User: The target is a VRR-NUC domain-containing protein, possibly just one domain of it, and the binder is a nanobody.

Target: MKRKITPWYNTLGKEQLLHSSVCDYLDYEYPHIFYFHPHNEARRTPYERFLIKVMRLRPGLPDILVPIPKKGRTGMALEFKIKPNKLTENQIHIIDIFNSYNWKVNVCYDFDEAKIYIDQYLKKID

Starting nanobody: EVQLVESGGGVVQPGRSLRLSCAASGFTISRYGMHWVRQAPGKGLEWIGNIYSSGKTKYNPSLKSLVTISRDDSTNTLYLQMNSLRAEDTAIYYCARHGISTPEEGIEGLAYWGKGTLVTVSS

This is the structural model for those sequences.
């Protein structure tokens, strides 16, 4: 199925397109590797604010998580940014927590960077 | 505004211990990775270690047995304990907060720096 057959594809911003293209790469090149996007988006109705609180939805989580231990790391995370956008304070805090638990967290500004980080982590050495 | 002010430097004899302080303002120290870095006369920057927001610490392997990093969240203060000081530990000591460009250990990605405090180890 071609990903460009729906008119909604044209509504994606640059960061969403980067995110989507990196997922396409993971699906194609590493089809057996488990990864996911933690859903962090929420509208702020009173009921949604209640749910955020009791369900512990956390701002600043990385865009893609690959919970596969490799190369002495617990897992890998990818955070997508489009220059000149910067990490938020919540993103910096969460990345520091992940680093303290030996995750490899990568900030990716384009597809080529993300591909390099993914290949460095997931490709077998020797 | 983020400010970091180191103190506790001075002249000490070899073999003695010294504790440096870094008073932080404009942010909550426990929410960020905090680092100690030093620069000996005529040398480049040398990473000493860090404390993560989780409280876990990591050290430069060459200094691991000689240093301890801690923080006091109630006073928003970072500490560096140095033991068995040697003449080669003479340096300006900086505290720094992890920045926004790279979330890795070491000096790359440190965005906010103090002015430093001088430690001179001499007999």
């Amino acid at each position: 199925m071609k990903r460009k057959i729906t008119p909604w594809y044209n509504t994606l911003g640059k960061e969403q397109l980067l995110h989507s293209s990196v997922c396409d790469y993971l699906d194609y090149e590493y089809p057996h590797i488990f990864y996911f996007h933690p859903h962090n988006e929420a509208r702020r109705t009173p009921y949604e604010r209640f749910l955020i609180k009791v369900m512990r939805l956390r701002p600043g989580l990385p865009d893609i998580l690959v919970p596969i231990p490799k190369k002495g790391r617990t897992g890998m995370a990818l955070e997508f940014k489009i220059k000149p956008n910067k990490l938020t304070e919540n993103q910096i805090h969460i990345i520091d927590i992940f680093n303290s638990y030996n995750w490899k967290v990568n900030v990716c500004y384009d597809f080529d960077e993300a591909k390099i980080y993914i290949d460095q982590y997931l490709k077998k050495i020797d | 505004e983020v400010q970091l002010v180191e103190s506790g430097g001075g002249v000490v004899q070899p073999g003695r211990s010294l504790r440096l302080s870094c008073a932080a303002s404009g942010f909550t120290i426990s929410r960020y990775g905090m680092h100690w870095v030093r620069q000996a006369p005529g040398k480049g920057l040398e990473w000493i270690g860090n404390i993560y927001s989780s409280g876990k610490t990591k050290y430069n392997p060459s200094l691991k047995s000689l240093v301890t990093i801690s923080r006091d969240d109630s006073t928003n203060t970072l500490y560096l304990q140095m033991n068995s000081l040697r003449a080669e530990d003479t340096a300006i000591y900086y505290c720094a907060r992890h920045g926004i460009s790279t979330p890795e250990e070491g000096i790359e990605g440190l965005a906010y720096w103090g002015k430093g405090t001088l430690v001179t180890v001499s007999s």

What does the site look like?

Model: It covers a target helix around Glu89 to Tyr101, a strand from Lys104 to Val107, and neighbours including Arg73 and Tyr117. Numbering is sequential along each chain and follows no antibody scheme. Every structure and effect on binding described here comes from computation, not experiment. Each variant is made from and compared with the template, the best design so far.

User: What does S54T/P103N do?

Model: Predicted affinity increases greatly, and this becomes the template. The starting nanobody cannot be placed reliably, whereas this one can. In CDR2, Thr54 rests against target Ile97, Ser100 and Tyr101 and hydrogen-bonds to that serine. In CDR3, Asn103 meets target Asn106, Val107 and Tyr117, hydrogen-bonding to the valine backbone and the tyrosine. An amide can make bonds that a proline ring cannot, though either mutation could drive the gain.

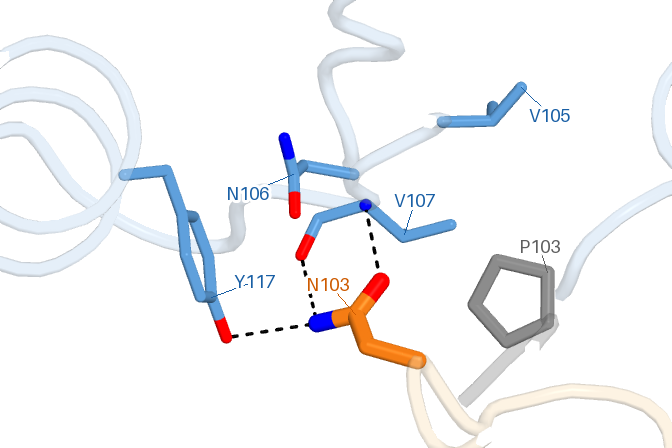
P103N by target Val105, Asn106, Val107 and Tyr117, with the old binder laid onto the new pose, the old side chain gray, the new orange and target residues blue. In every panel, a dashed line is a polar contact in that particular model; the text follows the consensus of the predictions, so the two can differ.

User: And I100Y/N103Y?

Model: The pair is predicted to be beneficial and is carried forward. In CDR3, Ile100 touched only target Lys86; the larger Tyr100 adds target Thr88 and Ile92, plus a backbone-to-backbone bond with Leu87. Binder Tyr103 trades the asparagine's partners for target Ile92, Ile95 and a hydrogen bond to Asp96. The backbone of binder Ser101 also bonds to target Tyr109. These gains apparently outweigh the lost strand contacts.

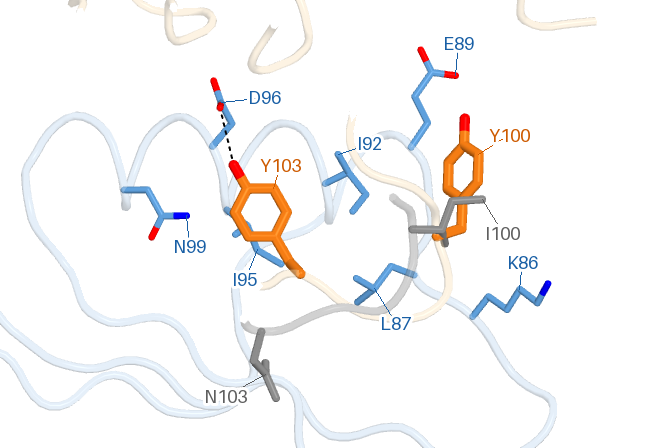
I100Y/N103Y among target Lys86, Leu87, Ile92, Ile95 and Asp96.

User: How about G99D/Y103N?

Model: Predicted affinity increases, making this the template. Binder Asp99 sits against target Ile92, which glycine only grazed, and Asn103 regains its earlier contacts. Binder Tyr100 leaves target Lys86, Leu87 and Ile92 for Ile95 and Asp96, hydrogen-bonding to the aspartate. The benefit may come from CDR3 holding helix and strand at once.

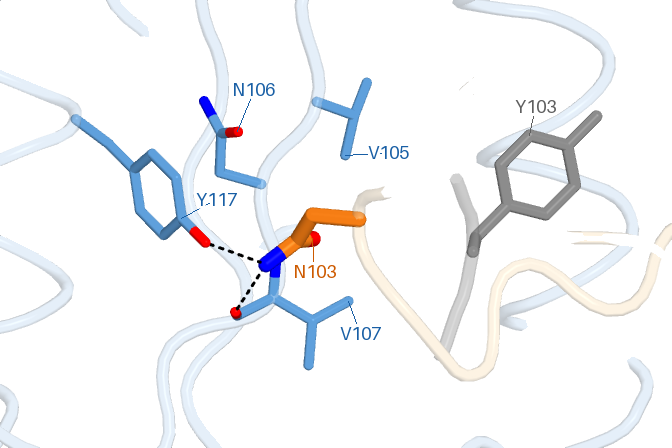
Y103N by target Asn106, Val107 and Tyr117, with the old binder laid onto the new pose.

User: What happens with R31K/N103Y?

Model: Predicted affinity decreases, so the template stays. In CDR1, Lys31 keeps arginine's contacts with target His93 but loses the hydrogen bond to Asn90. Binder Tyr103 touches only target Tyr117, without either of asparagine's bonds. It does not reach the helix this time, perhaps because binder Tyr100 now occupies that spot.

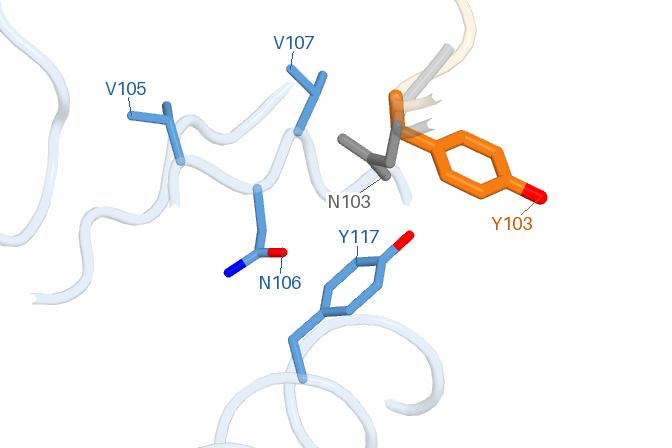
N103Y beside target Asn106, Val107 and Tyr117.

User: And Y52K/N103T?

Model: This is predicted to be strongly deleterious, and no reliable pose emerges. In the template, CDR2's Tyr52 lies across target Asp96, Asn99 and Ser100. Lysine lacks its flat ring, and threonine may be too short to reproduce the bonds of binder Asn103.

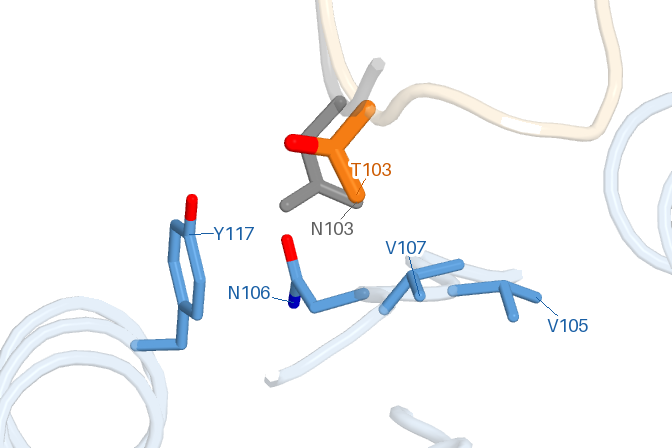
N103T by target Asn106, Val107 and Tyr117, with the variant laid onto the template's pose.

User: What about Y32L/G33F in CDR1?

Model: Predicted affinity decreases sharply, and the binder's placement becomes uncertain. Template Tyr32 leans on target Ile92, while the backbone of binder Gly33 bonds to target Asp96. A phenyl ring where there was no side chain could obstruct that close approach, though the leucine may also contribute.

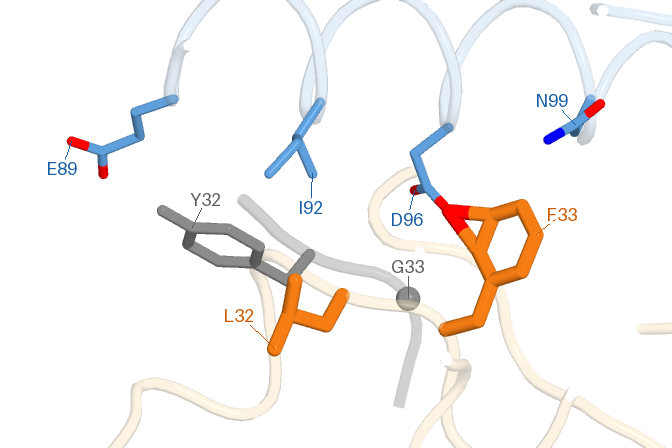
Y32L/G33F with target Glu89, Ile92, Asp96 and Asn99.

User: How does Y32D/T54R fare?

Model: A large decrease in affinity is predicted. Binder Asp32 hardly reaches target Ile92 and brings a negative charge near target Asp96. Binder Arg54 retains target Ile97 but loses Ser100 and Tyr101, and binder Lys56 swaps its packing on those two for a bond to the serine's backbone. Looser packing in both loops probably outweighs the few new contacts.

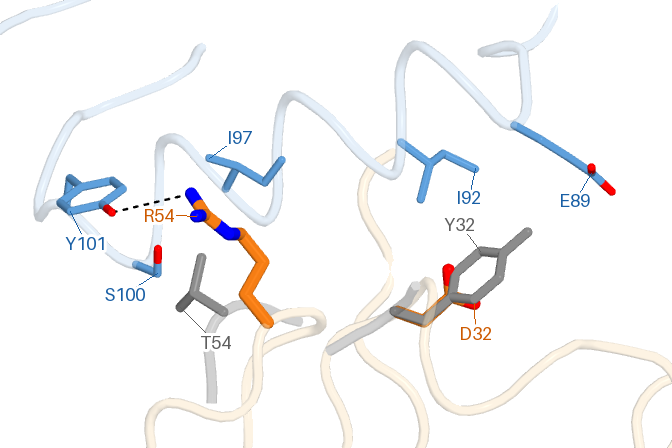
Y32D/T54R with target Glu89, Ile92, Ile97, Ser100 and Tyr101.

User: And D99W/Y100F?

Model: The prediction is strongly deleterious. Binder Trp99 finds no stable partner, and Phe100, lacking the hydroxyl, loses the bond to target Asp96 and lies against Leu87, Ile95 and Val107. Binder Asn103 loses some packing, and Glu105 its salt bridge to target Arg73. New contacts between binder Tyr32 and target Glu89 seem not to offset this disturbance of CDR3.

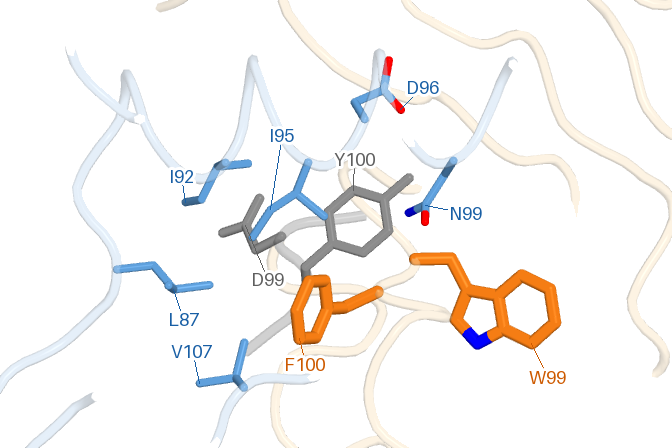
D99W/Y100F amid target Leu87, Ile92, Ile95, Asp96 and Val107.

User: What does Y52G/S101N do?

Model: Predicted affinity decreases greatly. Glycine removes the ring covering the helix and only brushes target Asp96, while binder Arg31 loses its bonds to target Asn90 and His93. Binder Asn101 bonds to target Tyr109, which serine scarcely touched, and binder Lys58 to the backbone of target Asn99, but these appear to be poor compensation.

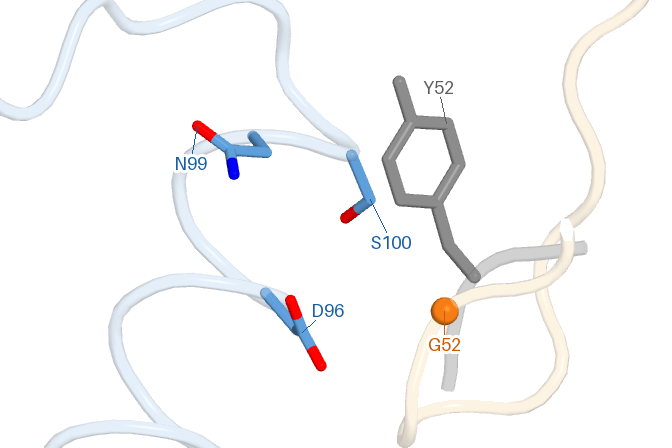
Y52G beside target Asp96, Asn99 and Ser100.

User: How about K56D/N103M?

Model: This variant is predicted to be deleterious. Binder Lys56 lay along target Ser100 and Tyr101, whereas the shorter aspartate just grazes the serine. Binder Met103 keeps all of asparagine's packing partners but neither hydrogen bond, suggesting that filling this space is not enough, although K56D could also explain the loss.

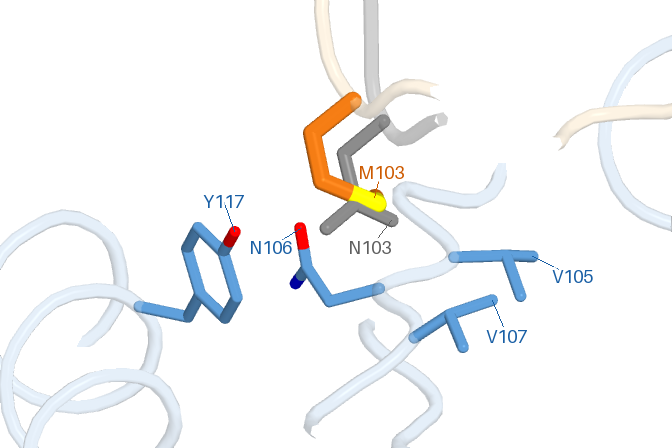
N103M beside target Asn106, Val107 and Tyr117.

User: And S53F/D99L?

Model: Predicted affinity decreases steeply, with no dependable pose. Template Ser53 bonds to target Asp96 through both backbone and side chain; phenylalanine removes the hydroxyl and may crowd the helix. What leucine does in place of binder Asp99, next to target Ile92, cannot be separated out.

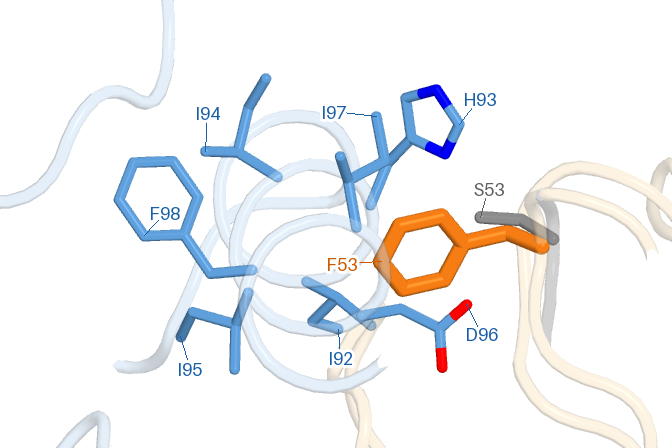
S53F by target Ile92 through Phe98, with the variant laid onto the template's pose.

User: What about Y52P/E105S?

Model: Together they are predicted to be highly deleterious, and the complex cannot be modelled with confidence. Proline removes the ring of binder Tyr52 and may distort CDR2. Uncharged serine cannot replace the salt bridges from binder Glu105 to target Arg73 and Lys104.

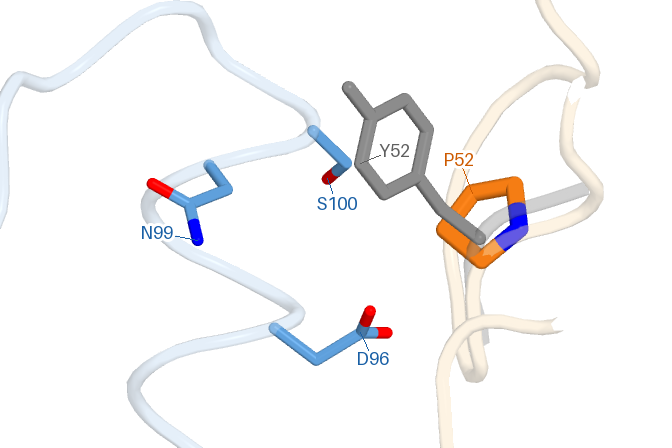
Y52P beside target Asp96, Asn99 and Ser100.

User: What happens with T54N/N103A?

Model: Affinity is predicted to decrease. Binder Asn54 still bonds to target Ser100 but lacks threonine's packing against Ile97 and Tyr101. Binder Ala103 touches only target Tyr117 and makes no hydrogen bonds. New bonds from binder Lys56 and Ser101 apparently fall short of repaying these losses.

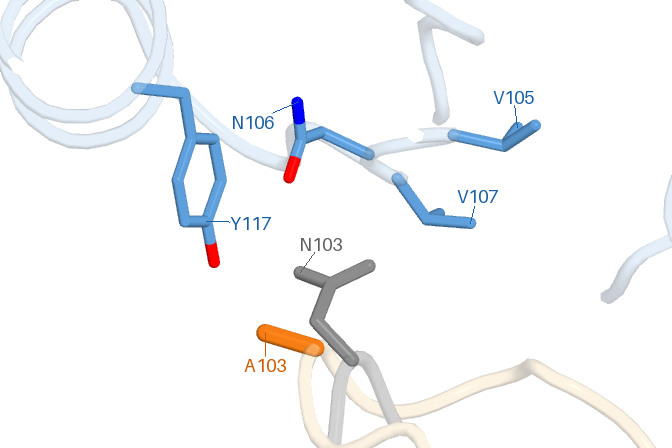
N103A beside target Asn106, Val107 and Tyr117.

User: And Y52I/S53I?

Model: There is a large decrease in predicted affinity, and no trustworthy pose. Two branched hydrocarbon side chains replace the ring and hydroxyl that met target Asp96, probably a poor environment for its carboxylate.

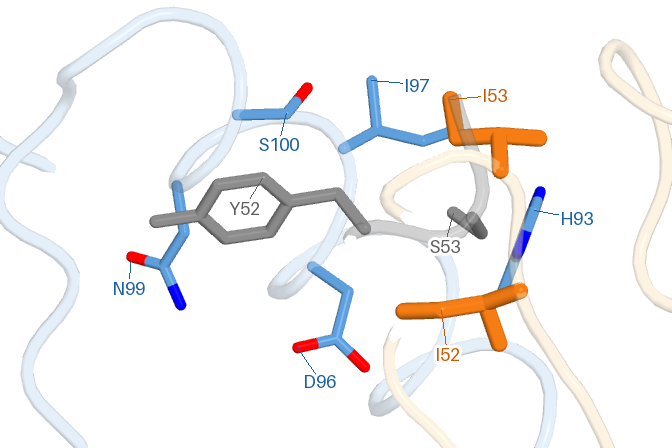
Y52I/S53I with target His93, Asp96, Ile97, Asn99 and Ser100.

User: How does R31S/Y32W fare?

Model: It is predicted to be deleterious. Binder Trp32 rests on target Ile92 as tyrosine did, but Ser31 loses arginine's bonds to target Asn90 and His93 and only skims the helix. That points toward R31S, without isolating it.

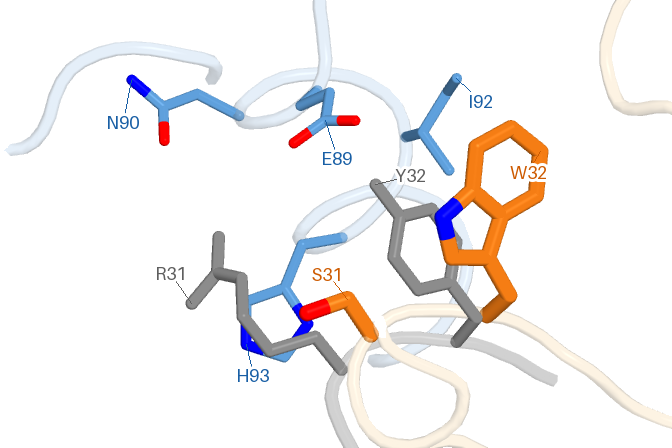
R31S/Y32W with target Glu89, Asn90, Ile92 and His93.

User: What about Y52N/S101W?

Model: Predicted affinity decreases greatly, leaving the pose unresolved. Asparagine offers the helix less surface than binder Tyr52. Binder Ser101 only brushes target Leu87 and Tyr109, but light contact need not mean there is room for tryptophan.

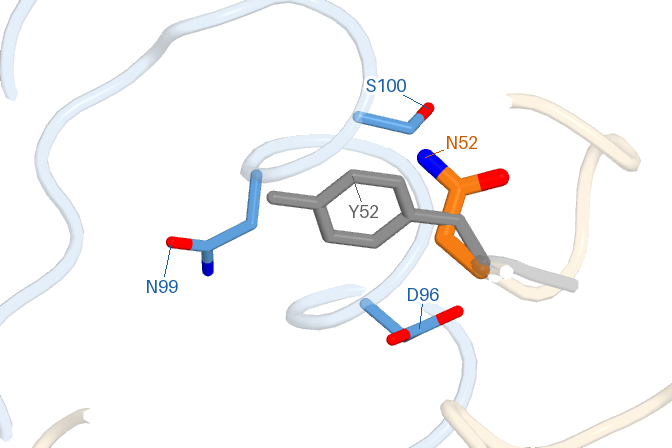
Y52N by target Asp96, Asn99 and Ser100, with the variant laid onto the template's pose.

User: Which design comes out best overall?

Model: The third variant, which carries S54T/G99D/I100Y/P103N relative to the start. Its predicted affinity is far higher than the starting nanobody's, and its interface is modelled with confidence.

Sequence: EVQLVESGGGVVQPGRSLRLSCAASGFTISRYGMHWVRQAPGKGLEWIGNIYSTGKTKYNPSLKSLVTISRDDSTNTLYLQMNSLRAEDTAIYYCARHDYSTNEEGIEGLAYWGKGTLVTVSS

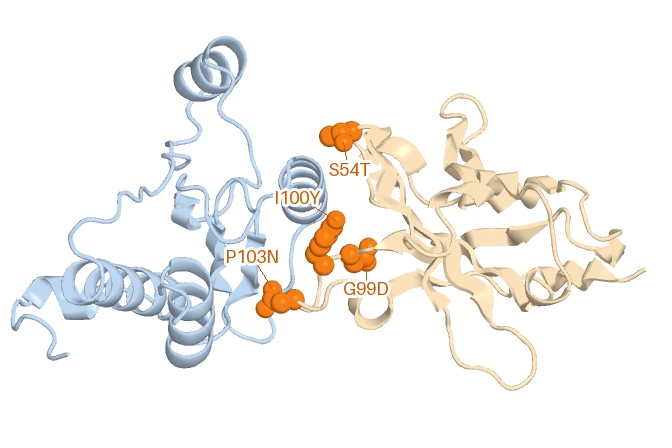
The whole complex, with the target pale blue, the binder pale orange and side chains that differ from the start as orange spheres.

User: So what does this target want from a binder?

Model: The predictions favor holding its helix and strand together. On the helix, target Asp96 is the hub, hydrogen-bonded by the binder's Gly33 backbone, Ser53 and Tyr100. Around it, the favored binder offers a long hydrogen-bond donor at Arg31, aromatic rings at Tyr32 and Tyr52, a small side chain that both packs and bonds at Thr54, and further packing from Lys56 and Asp99.

On the strand side, the predictions favor an amide at binder Asn103, bonding to target Tyr117 and the Val107 backbone, and an acid at binder Glu105, facing target Arg73 and Lys104.

They disfavor bulk at binder positions 33 and 53, loss of the ring at 52, and trading hydrogen bonds for packing alone at 100 or 103. Because the mutations come in pairs, each preference is an inference, with the most repeated support for binder Tyr52 and Asn103.